Researcher: The target is a CUB domain of human cubilin: CGGRVPGQSGVVESIGHPTLPYRDNLFCEWHLQGLSGHYLTISFEDFNLQNSSGCEKDFVEIWDNHTSGNILGRYCGNTIPDSIDTSSNTAVVRFVTDGSVTASGFRLRFESS

The starting antibody Fv is: VH: QVQLVQSGAEVKKPGSSVKVSCKASGGTFSNNYIHWVRQAPGQGLEYLGYILPIYDTANYNEKFKGRVTITADKSTSTAYMELSSLRSEDTAVYYCARSRIGGSLYDFDYWGQGTMVTVSS VL: DVVMTQSPLSLPVTLGQPASISCRSSQSLLLFNGDNRLYWFQQRPGQSPRRLIYKASNRASGVPDRFSGSGSGTDFTLKISRVEAEDVGVYYCMQGHKLPPTFGQGTKLEIK

Here is the predicted structure of the unmutated complex.
């Protein structure tokens, strides 16, 4: 799971979404790369993950540029997150799941703005 | 609570430069965007550019690229906008405004009080 | 650049009556997720701009509920259900979808 997602726009979703729940014990990173000279707007179309205090169990994180940079957001539960603008044309979507309890997963889209 | 406090009014001659400061308080400085917007007397608003201090990266409205430089000093929580080769058309009130990293880039939630820059011979 | 056009440019209103300001964009401000990158700012006399509405219809914190925003795509409206004396000032729409962000010409609201 994970990988490079280049282009003016693109889609990232959990494996099996929406038909099958996501699996336990995942660590996935998608490296988004939009058009040069643009920033990315990342929007969630669907979102349903195991809820937990501080999103310590199952979560999606959005990183600005790279995973040693700044976290733009960290999400769990079943509320669709607000859209996020990055500072540049690159971002990382990280999806982590623990050893139990899954849900229908997520689908997000990025676009170069 | 967040406040943006700008430097005082300036009177400049054509061909010179001006540097306006914007000091942030009441919140985190380094991970918020500081934008610059100007308003000529009796006119509307015009965007100049931003800086994101945590990355020390600036972005400019192409119309001002080459004349405007936006910088930040994280140790004093202060952003600066410098405009060079001043003309009478640059007479305006210059505002700084803030947006949060991780939100919408141009969602200006706080504004400074403005700095009047007058360019006259 | 995206052109933002406001009407009217001057809006005299009787206290307690409604006011409506139109804003049109030369390009769609609608994102794939249904959000519109359209903002409304209020500038009272002698003051800096203040955010009223973000994402076309969301009221900013501390803004009275007599202010509302609506519209999508290229056509947007700011409404004040009952104008009060403190509402005097200039109102600007702004698009935050494409670089550079651009503002409408402003609508000066006055009490007649």
């Amino acid at each position: 799971c994970g990988g490079r997602v280049p282009g003016q726009s693109g889609v990232v979703e959990s494996i099996g979404h929406p038909t099958l729940p996501y699996r336990d014990n995942l660590f996935c990173e998608w490296h988004l790369q939009g058009l040069s000279g643009h920033y990315l707007t990342i929007s969630f179309e669907d979102f349903n993950l195991q809820n937990s205090s501080g999103c310590e169990k199952d979560f999606v994180e959005i990183w600005d540029n790279h995973t040693s940079g700044n976290i733009l957001g960290r999400y769990c539960g079943n509320t669709i997150p607000d859209s996020i603008d990055t500072s540049s044309n690159t971002a990382v979507v990280r999806f982590v799941t623990d050893g139990s309890v899954t849900a229908s997963g997520f689908r997000l889209r990025f676009e170069s703005s | 609570q967040v406040q943006l406090v700008q430097s005082g009014a300036e009177v400049k001659k054509p061909g010179s430069s001006v540097k306006v400061s914007c000091k942030a308080s009441g919140g985190t400085f380094s991970n918020n965007y500081i934008h610059w917007v100007r308003q000529a007397p009796g006119q509307g608003l015009e965007y100049l550019g931003y800086i994101l201090p945590i990355y020390d990266t600036a972005n400019y409205n192409e119309k001002f690229k080459g004349r405007v430089t936006i910088t930040a000093d994280k140790s004093t929580s202060t952003a600066y906008m410098e405009l060079s080769s001043l003309r009478s058309e640059d007479t305006a009130v210059y505002y700084c405004a803030r947006s949060r990293i991780g939100g919408s880039l141009y969602d200006f939630d706080y504004w400074g009080q403005g700095t009047m820059v007058t360019v006259s011979s | 650049d995206v052109v933002m056009t406001q009407s009217p440019l001057s809006l005299p209103v009787t206290l307690g009556q409604p006011a409506s300001i139109s804003c049109r964009s030369s390009q769609s401000l609608l994102l794939f997720n249904g959000d519109n990158r359209l903002y409304w700012f209020q500038q009272r006399p002698g003051q800096s701009p203040r955010r009223l509405i973000y994402k076309a219809s969301n009221r900013a914190s501390g803004v009275p509920d007599r202010f509302s925003g609506s519209g999508s795509g290229t056509d947007f409206t700011l409404k004040i259900s009952r104008v009060e004396a403190e509402d005097v000032g200039v109102y600007y729409c702004m698009q935050g979808h494409k670089l550079p962000p651009t503002f409408g010409q402003g609508t000066k609201l006055e009490i007649k």

All structures and binding effects discussed here are predicted by computation, not measured in a laboratory.

The first trial is H:L105Y, with each chain numbered sequentially, H: and L: marking the heavy and light chains, and target residues unprefixed. H:Leu105 in CDR-H3 rests against Tyr39 and Asp85, and its backbone hydrogen-bonds to Asp85. What does tyrosine do?

Modeller: It is predicted to diminish binding greatly, so leucine stays. No reliable bound structure emerges, though a rigid ring may simply not fit here.

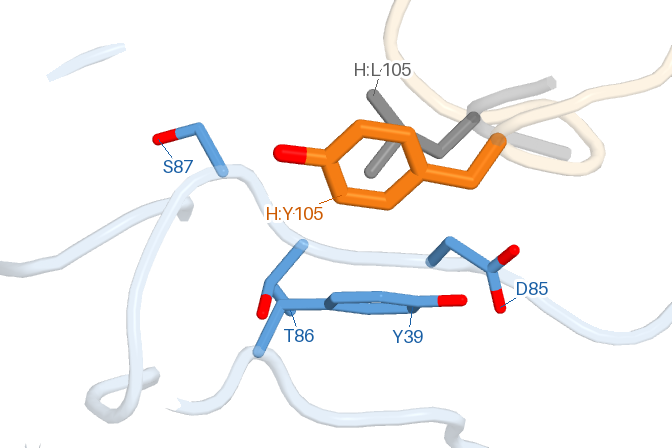
H:L105Y is shown with the old side chain in gray, the new one in orange, and target Tyr39, Asp85, Thr86 and Ser87 in blue. These views use one predicted model apiece and draw its polar contacts as dashes; the description keeps to bonds found in a majority of the models.

Researcher: L:Phe32 in CDR-L1 lies against Glu45 and Arg109. How does L:F32Q fare?

Modeller: It scores about level with the parent sequence and is not kept. Glutamine touches Glu111 instead, while Ser83 exchanges its hydrogen bond with L:Arg37 for bonds with L:Asp35 and L:Lys55. The gains and losses may cancel.

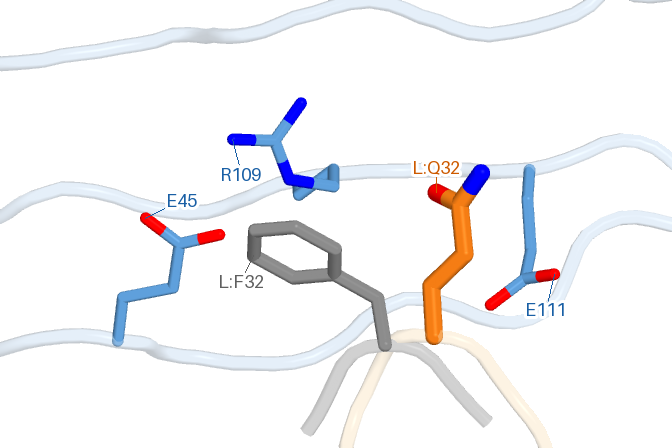
L:F32Q is shown with target Glu45, Arg109 and Glu111.

Researcher: What about H:L105R, replacing the leucine beside Tyr39 and Asp85 with arginine?

Modeller: That comes out ahead in the prediction and becomes the parent sequence. Arginine preserves leucine's contacts and adds hydrogen bonds to the backbone of Thr86 and Ser87. Its flexible stem probably stands in for leucine while its tip reaches the carbonyl oxygens, outweighing contacts lost at H:Tyr55 and H:Tyr106.

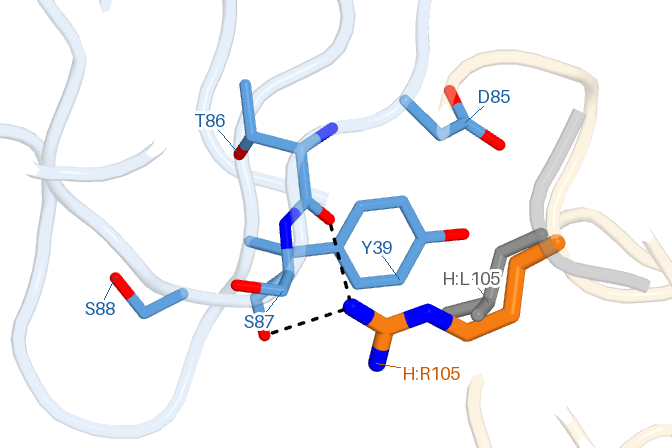
H:L105R is shown with target Tyr39, Asp85, Thr86 and Ser87.

Researcher: H:Tyr106 in CDR-H3 now only grazes Tyr39, and L:Phe32 leans on Arg109. What happens with H:Y106F + L:F32I?

Modeller: Predicted binding hardly moves, and neither swap is kept. H:Phe106 still grazes Tyr39, suggesting the hydroxyl adds little. L:Ile32 meets Ser43, Glu45 and Arg109, but L:Asp35 comes near Asp82, and repulsion between them may offset any gain.

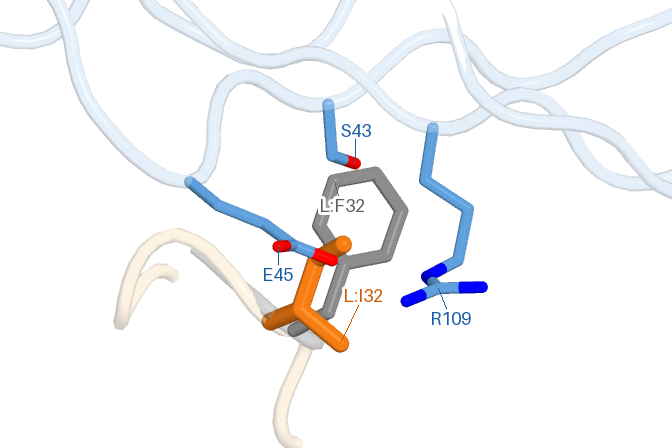
L:F32I is shown with target Ser43, Glu45 and Arg109, with the old binder overlaid on the new pose.

Researcher: H:Arg105 touches Tyr39 and Asp85 and bonds to the backbone of Thr86 and Ser87. How does H:R105F compare?

Modeller: It scores far below the parent sequence, so arginine stays. As with tyrosine, the complex cannot be modelled with confidence. Leucine is tolerated without arginine's extra bonds, so the likelier problem is the broad aromatic ring.

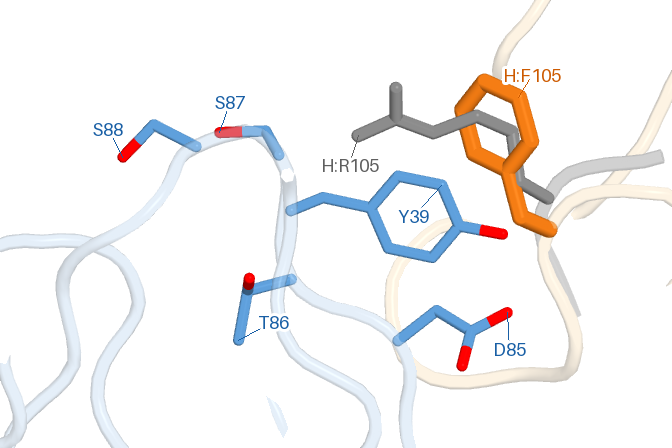
H:R105F is shown with target Tyr39, Asp85, Thr86 and Ser87.

Researcher: Neither H:Asn32 in CDR-H1 nor L:His97 in CDR-L3 has a lasting contact with the target. What does H:N32Y + L:H97K do?

Modeller: The pair is predicted to boost binding, and both swaps carry forward. H:Tyr32 makes no consistent contact, and L:Lys97 just brushes Tyr39. L:Leu31 settles against Thr41, while L:Asn33 loses a hydrogen bond to Ser43. These contacts do not explain the gain, and neither swap can be credited alone.

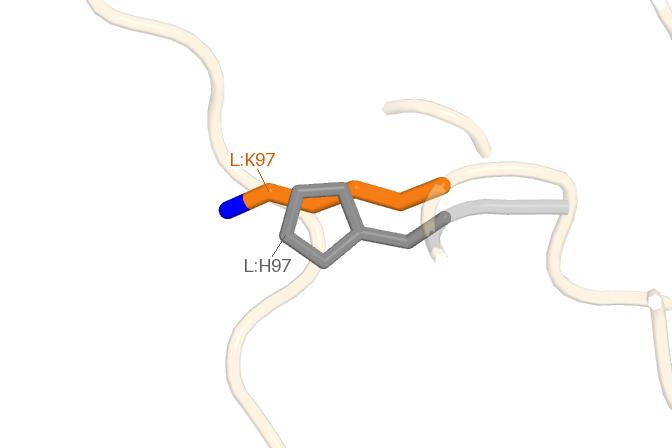
L:H97K is shown with no target residue near enough to draw.

Researcher: H:Phe108 in CDR-H3 also lacks a steady target contact. What comes of H:F108L?

Modeller: The prediction is essentially unchanged, and phenylalanine stays. Leucine does not engage the target either, which may be why the swap matters little despite small shifts elsewhere.

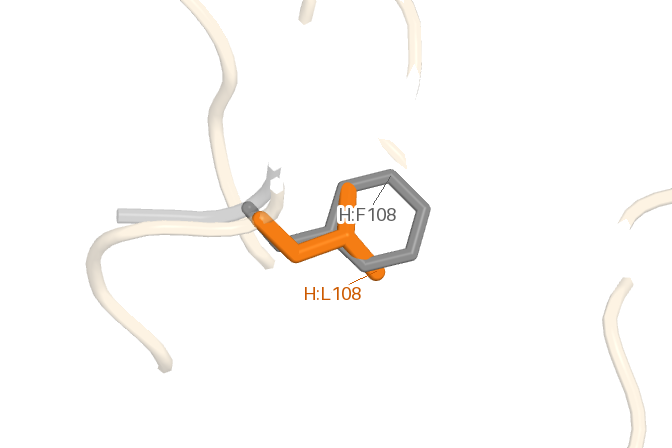
H:F108L is shown with no target residue within drawing range.

Researcher: In CDR-L1, L:Leu31 sits against Thr41 and L:Asn33 against Ser43. How about L:L31V + L:N33T?

Modeller: It roughly ties with the parent sequence and is set aside. The shorter valine loses Thr41, while threonine holds on to Ser43. L:Phe32 now touches both, perhaps compensating for that loss and for a broken salt bridge between L:Lys55 and Asp82.

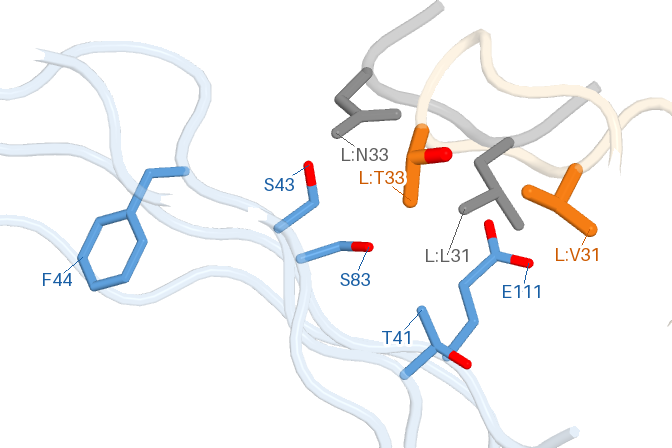
L:L31V + L:N33T is shown with target Thr41, Ser43, Phe44, Ser83 and Glu111.

Researcher: H:Ile101 in CDR-H3 makes a hydrophobic contact with Leu72. What does H:I101Y bring?

Modeller: It scores slightly above the parent sequence and takes its place. Tyrosine keeps Leu72, extends across Asp64 and Asn70, and hydrogen-bonds to Asp64. A ring with a polar tip plausibly suits this partly greasy, partly polar patch.

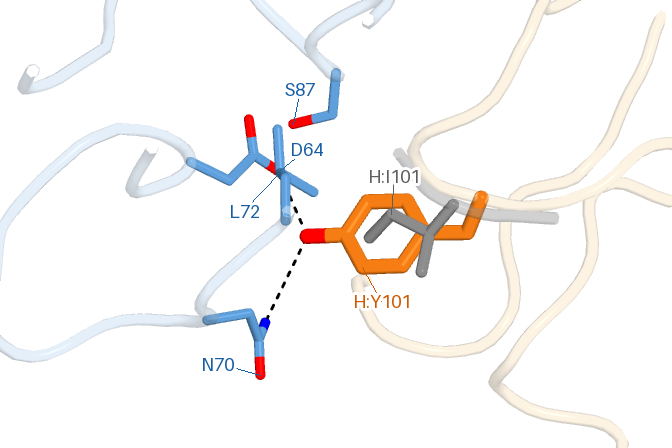
H:I101Y is shown with target Asp64, Asn70, Leu72 and Ser87.

Researcher: H:Ile54 in CDR-H2 only skims Asn70. What is the effect of H:I54L?

Modeller: There is next to none in the prediction, so isoleucine remains. Leucine skims Asn70 too, as might be expected for a similar side chain at the edge of the interface.

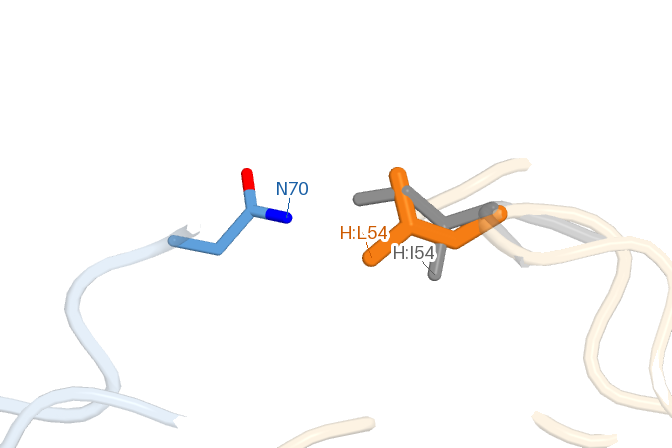
H:I54L is shown with target Asn70.

Researcher: H:I54S + H:Y101S changes that same isoleucine and the tyrosine spanning Asp64, Asn70 and Leu72. Where does it land?

Modeller: It comes out about even, and the parent sequence stands. H:Ser101 has only faint contact with Leu72 and Asp85, but H:Ser54 forms a hydrogen bond to Asn70. That bond may make up for the missing ring, although this trial cannot separate the two effects.

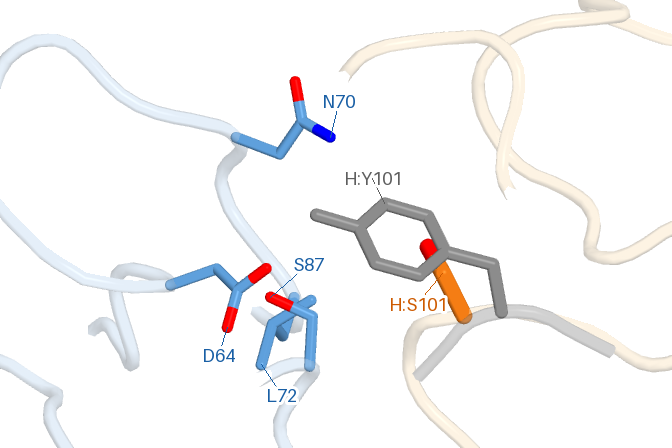
H:Y101S is shown with target Asp64, Asn70, Leu72 and Ser87.

Researcher: H:Tyr55 in CDR-H2 hydrogen-bonds to Asp64 and Asn70 and presses against Asp64 and Ser87. H:Tyr101 also bonds to Asp64. What about H:Y55L + H:Y101R?

Modeller: That pair comes out behind in the prediction and is dropped. H:Arg101 covers the same patch as tyrosine and forms a salt bridge with Asp64, while H:Leu55 scarcely reaches Asp64, Asn65 and Ser87. Losing the hydrogen bonds at H:55 may be the cost, but either swap could contribute.

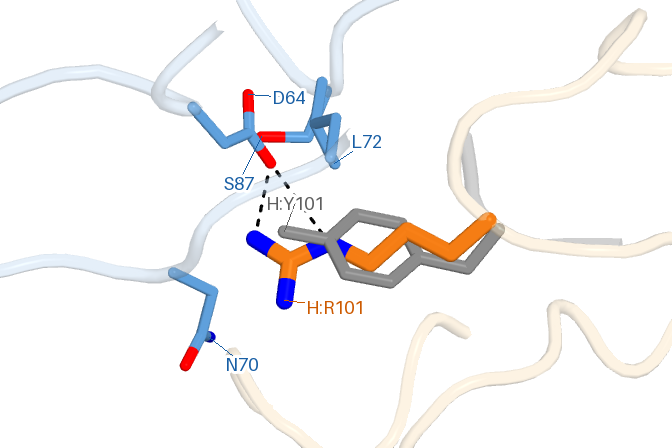
H:Y101R is shown with target Asp64, Asn70, Leu72 and Ser87.

Researcher: In the parent sequence, H:Tyr106 now rests on Tyr39, and L:Phe32 on Arg109 and Glu111. How does H:Y106R + L:F32L do?

Modeller: Predicted binding stays much the same, and neither swap is adopted. H:Arg106 only brushes Tyr39, while L:Leu32 touches Glu111 and bonds to it through its own backbone. New hydrogen bonds to Asn65 and Ser43 elsewhere may help balance lost light-chain links to Asp82 and Ser83.

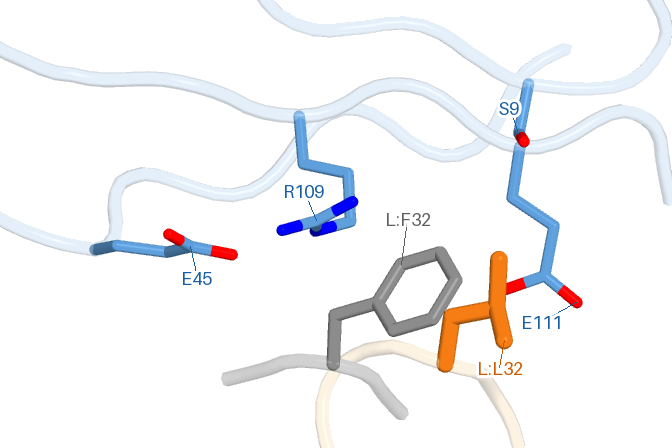
L:F32L is shown with target Ser9, Glu45, Arg109 and Glu111.

Researcher: L:Lys97 makes glancing contact with Tyr39, Glu111 and Ser113. What follows from L:K97Y?

Modeller: It scores on a par with the parent sequence, so lysine is retained. Tyrosine hydrogen-bonds to Glu111, and L:Phe32 trades Glu111 for Ser43, Glu45 and Leu108. A positive charge at L:97 therefore seems unnecessary.

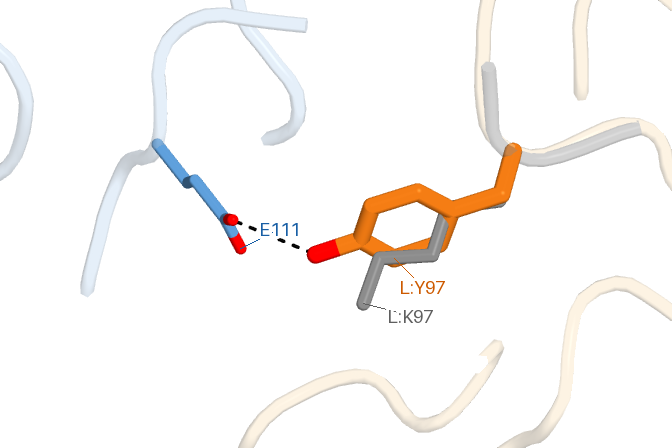
L:K97Y is shown with target Glu111.

Researcher: H:Gly102 in CDR-H3 lies just within reach of Leu72, Ser83, Ile84 and Asp85. What does H:G102S change?

Modeller: The predicted result is about the same, and glycine stays. Serine fits against Leu72, so there appears to be room for a small side chain. The light chain gains bonds to Glu111 and Ser43 and loses those to Asp82 and Ser83, possibly an even exchange.

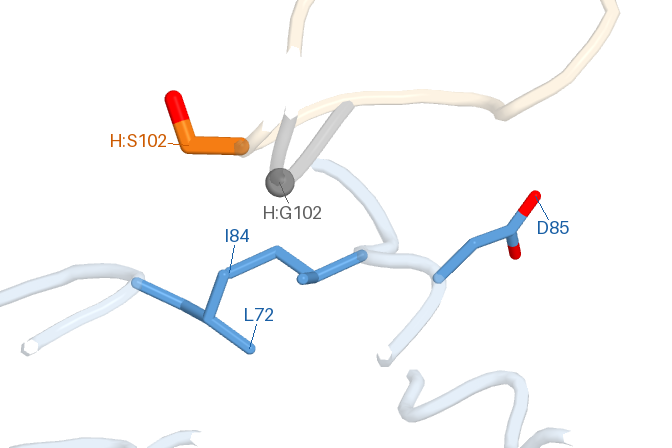
H:G102S is shown with target Leu72, Ile84 and Asp85.

Researcher: H:Y55N + H:Y101L replaces both tyrosines that contact Asp64 and Asn70. How does that compare?

Modeller: It comes out roughly level in the prediction and is not carried forward. H:Asn55 hydrogen-bonds to Ser87, H:Leu101 lies against Leu72 and Ser87, and H:Gly102 gains a backbone-to-backbone bond with Asp85. These contacts may substitute for those of the tyrosines.

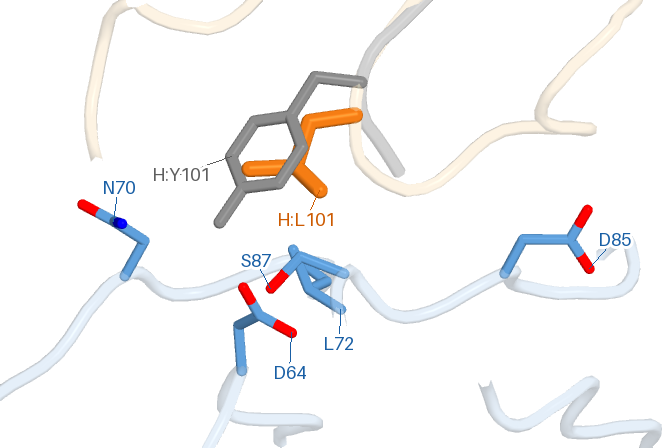
H:Y101L is shown with target Asp64, Asn70, Leu72, Asp85 and Ser87.

Researcher: Which design is best overall?

Modeller: The one carrying H:N32Y + H:I101Y + H:L105R + L:H97K. It scores far above the start, and its interface is predicted with confidence: VH: QVQLVQSGAEVKKPGSSVKVSCKASGGTFSNYYIHWVRQAPGQGLEYLGYILPIYDTANYNEKFKGRVTITADKSTSTAYMELSSLRSEDTAVYYCARSRYGGSRYDFDYWGQGTMVTVSS VL: DVVMTQSPLSLPVTLGQPASISCRSSQSLLLFNGDNRLYWFQQRPGQSPRRLIYKASNRASGVPDRFSGSGSGTDFTLKISRVEAEDVGVYYCMQGKKLPPTFGQGTKLEIK

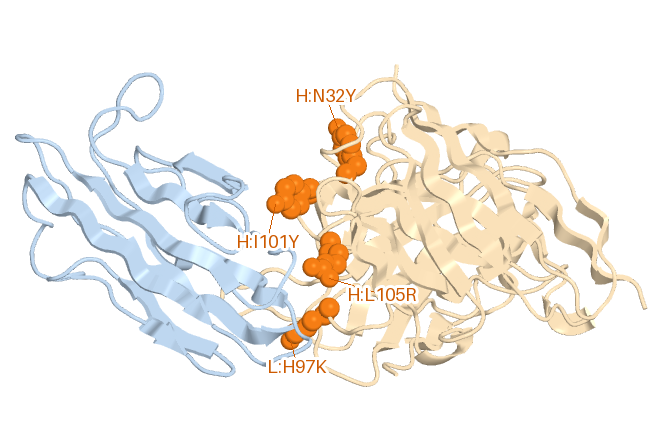
The whole final complex is shown with the target in pale blue, the binder in pale orange, and side chains that differ from the start as orange spheres.

Researcher: What does this target want from a binder?

Modeller: The predictions favor an interface centered on Asp85, which takes backbone hydrogen bonds from H:Gly103 and H:Arg105 and a salt bridge from L:Arg37. The clearest preference is at H:105, for a long, flexible side chain that can lie along Tyr39 and donate hydrogen bonds to the backbone of Thr86 and Ser87. Arginine does best, leucine is tolerated, and tyrosine and phenylalanine are the residues to avoid.

Around Asp64, Asn70, Leu72 and Ser87, the predictions slightly favor tyrosine over isoleucine at H:101, and appear to favor a hydrogen-bonding side chain at H:55. Neither tyrosine is indispensable, but leucine at H:55 combined with arginine at H:101 is disfavored.

H:Tyr32 and L:Lys97 are favored as a pair, for reasons the contacts leave unclear. CDR-L1 is more permissive: L:32 accepts aromatic, aliphatic or polar side chains, and none of the swaps tried in that loop brings a predicted gain.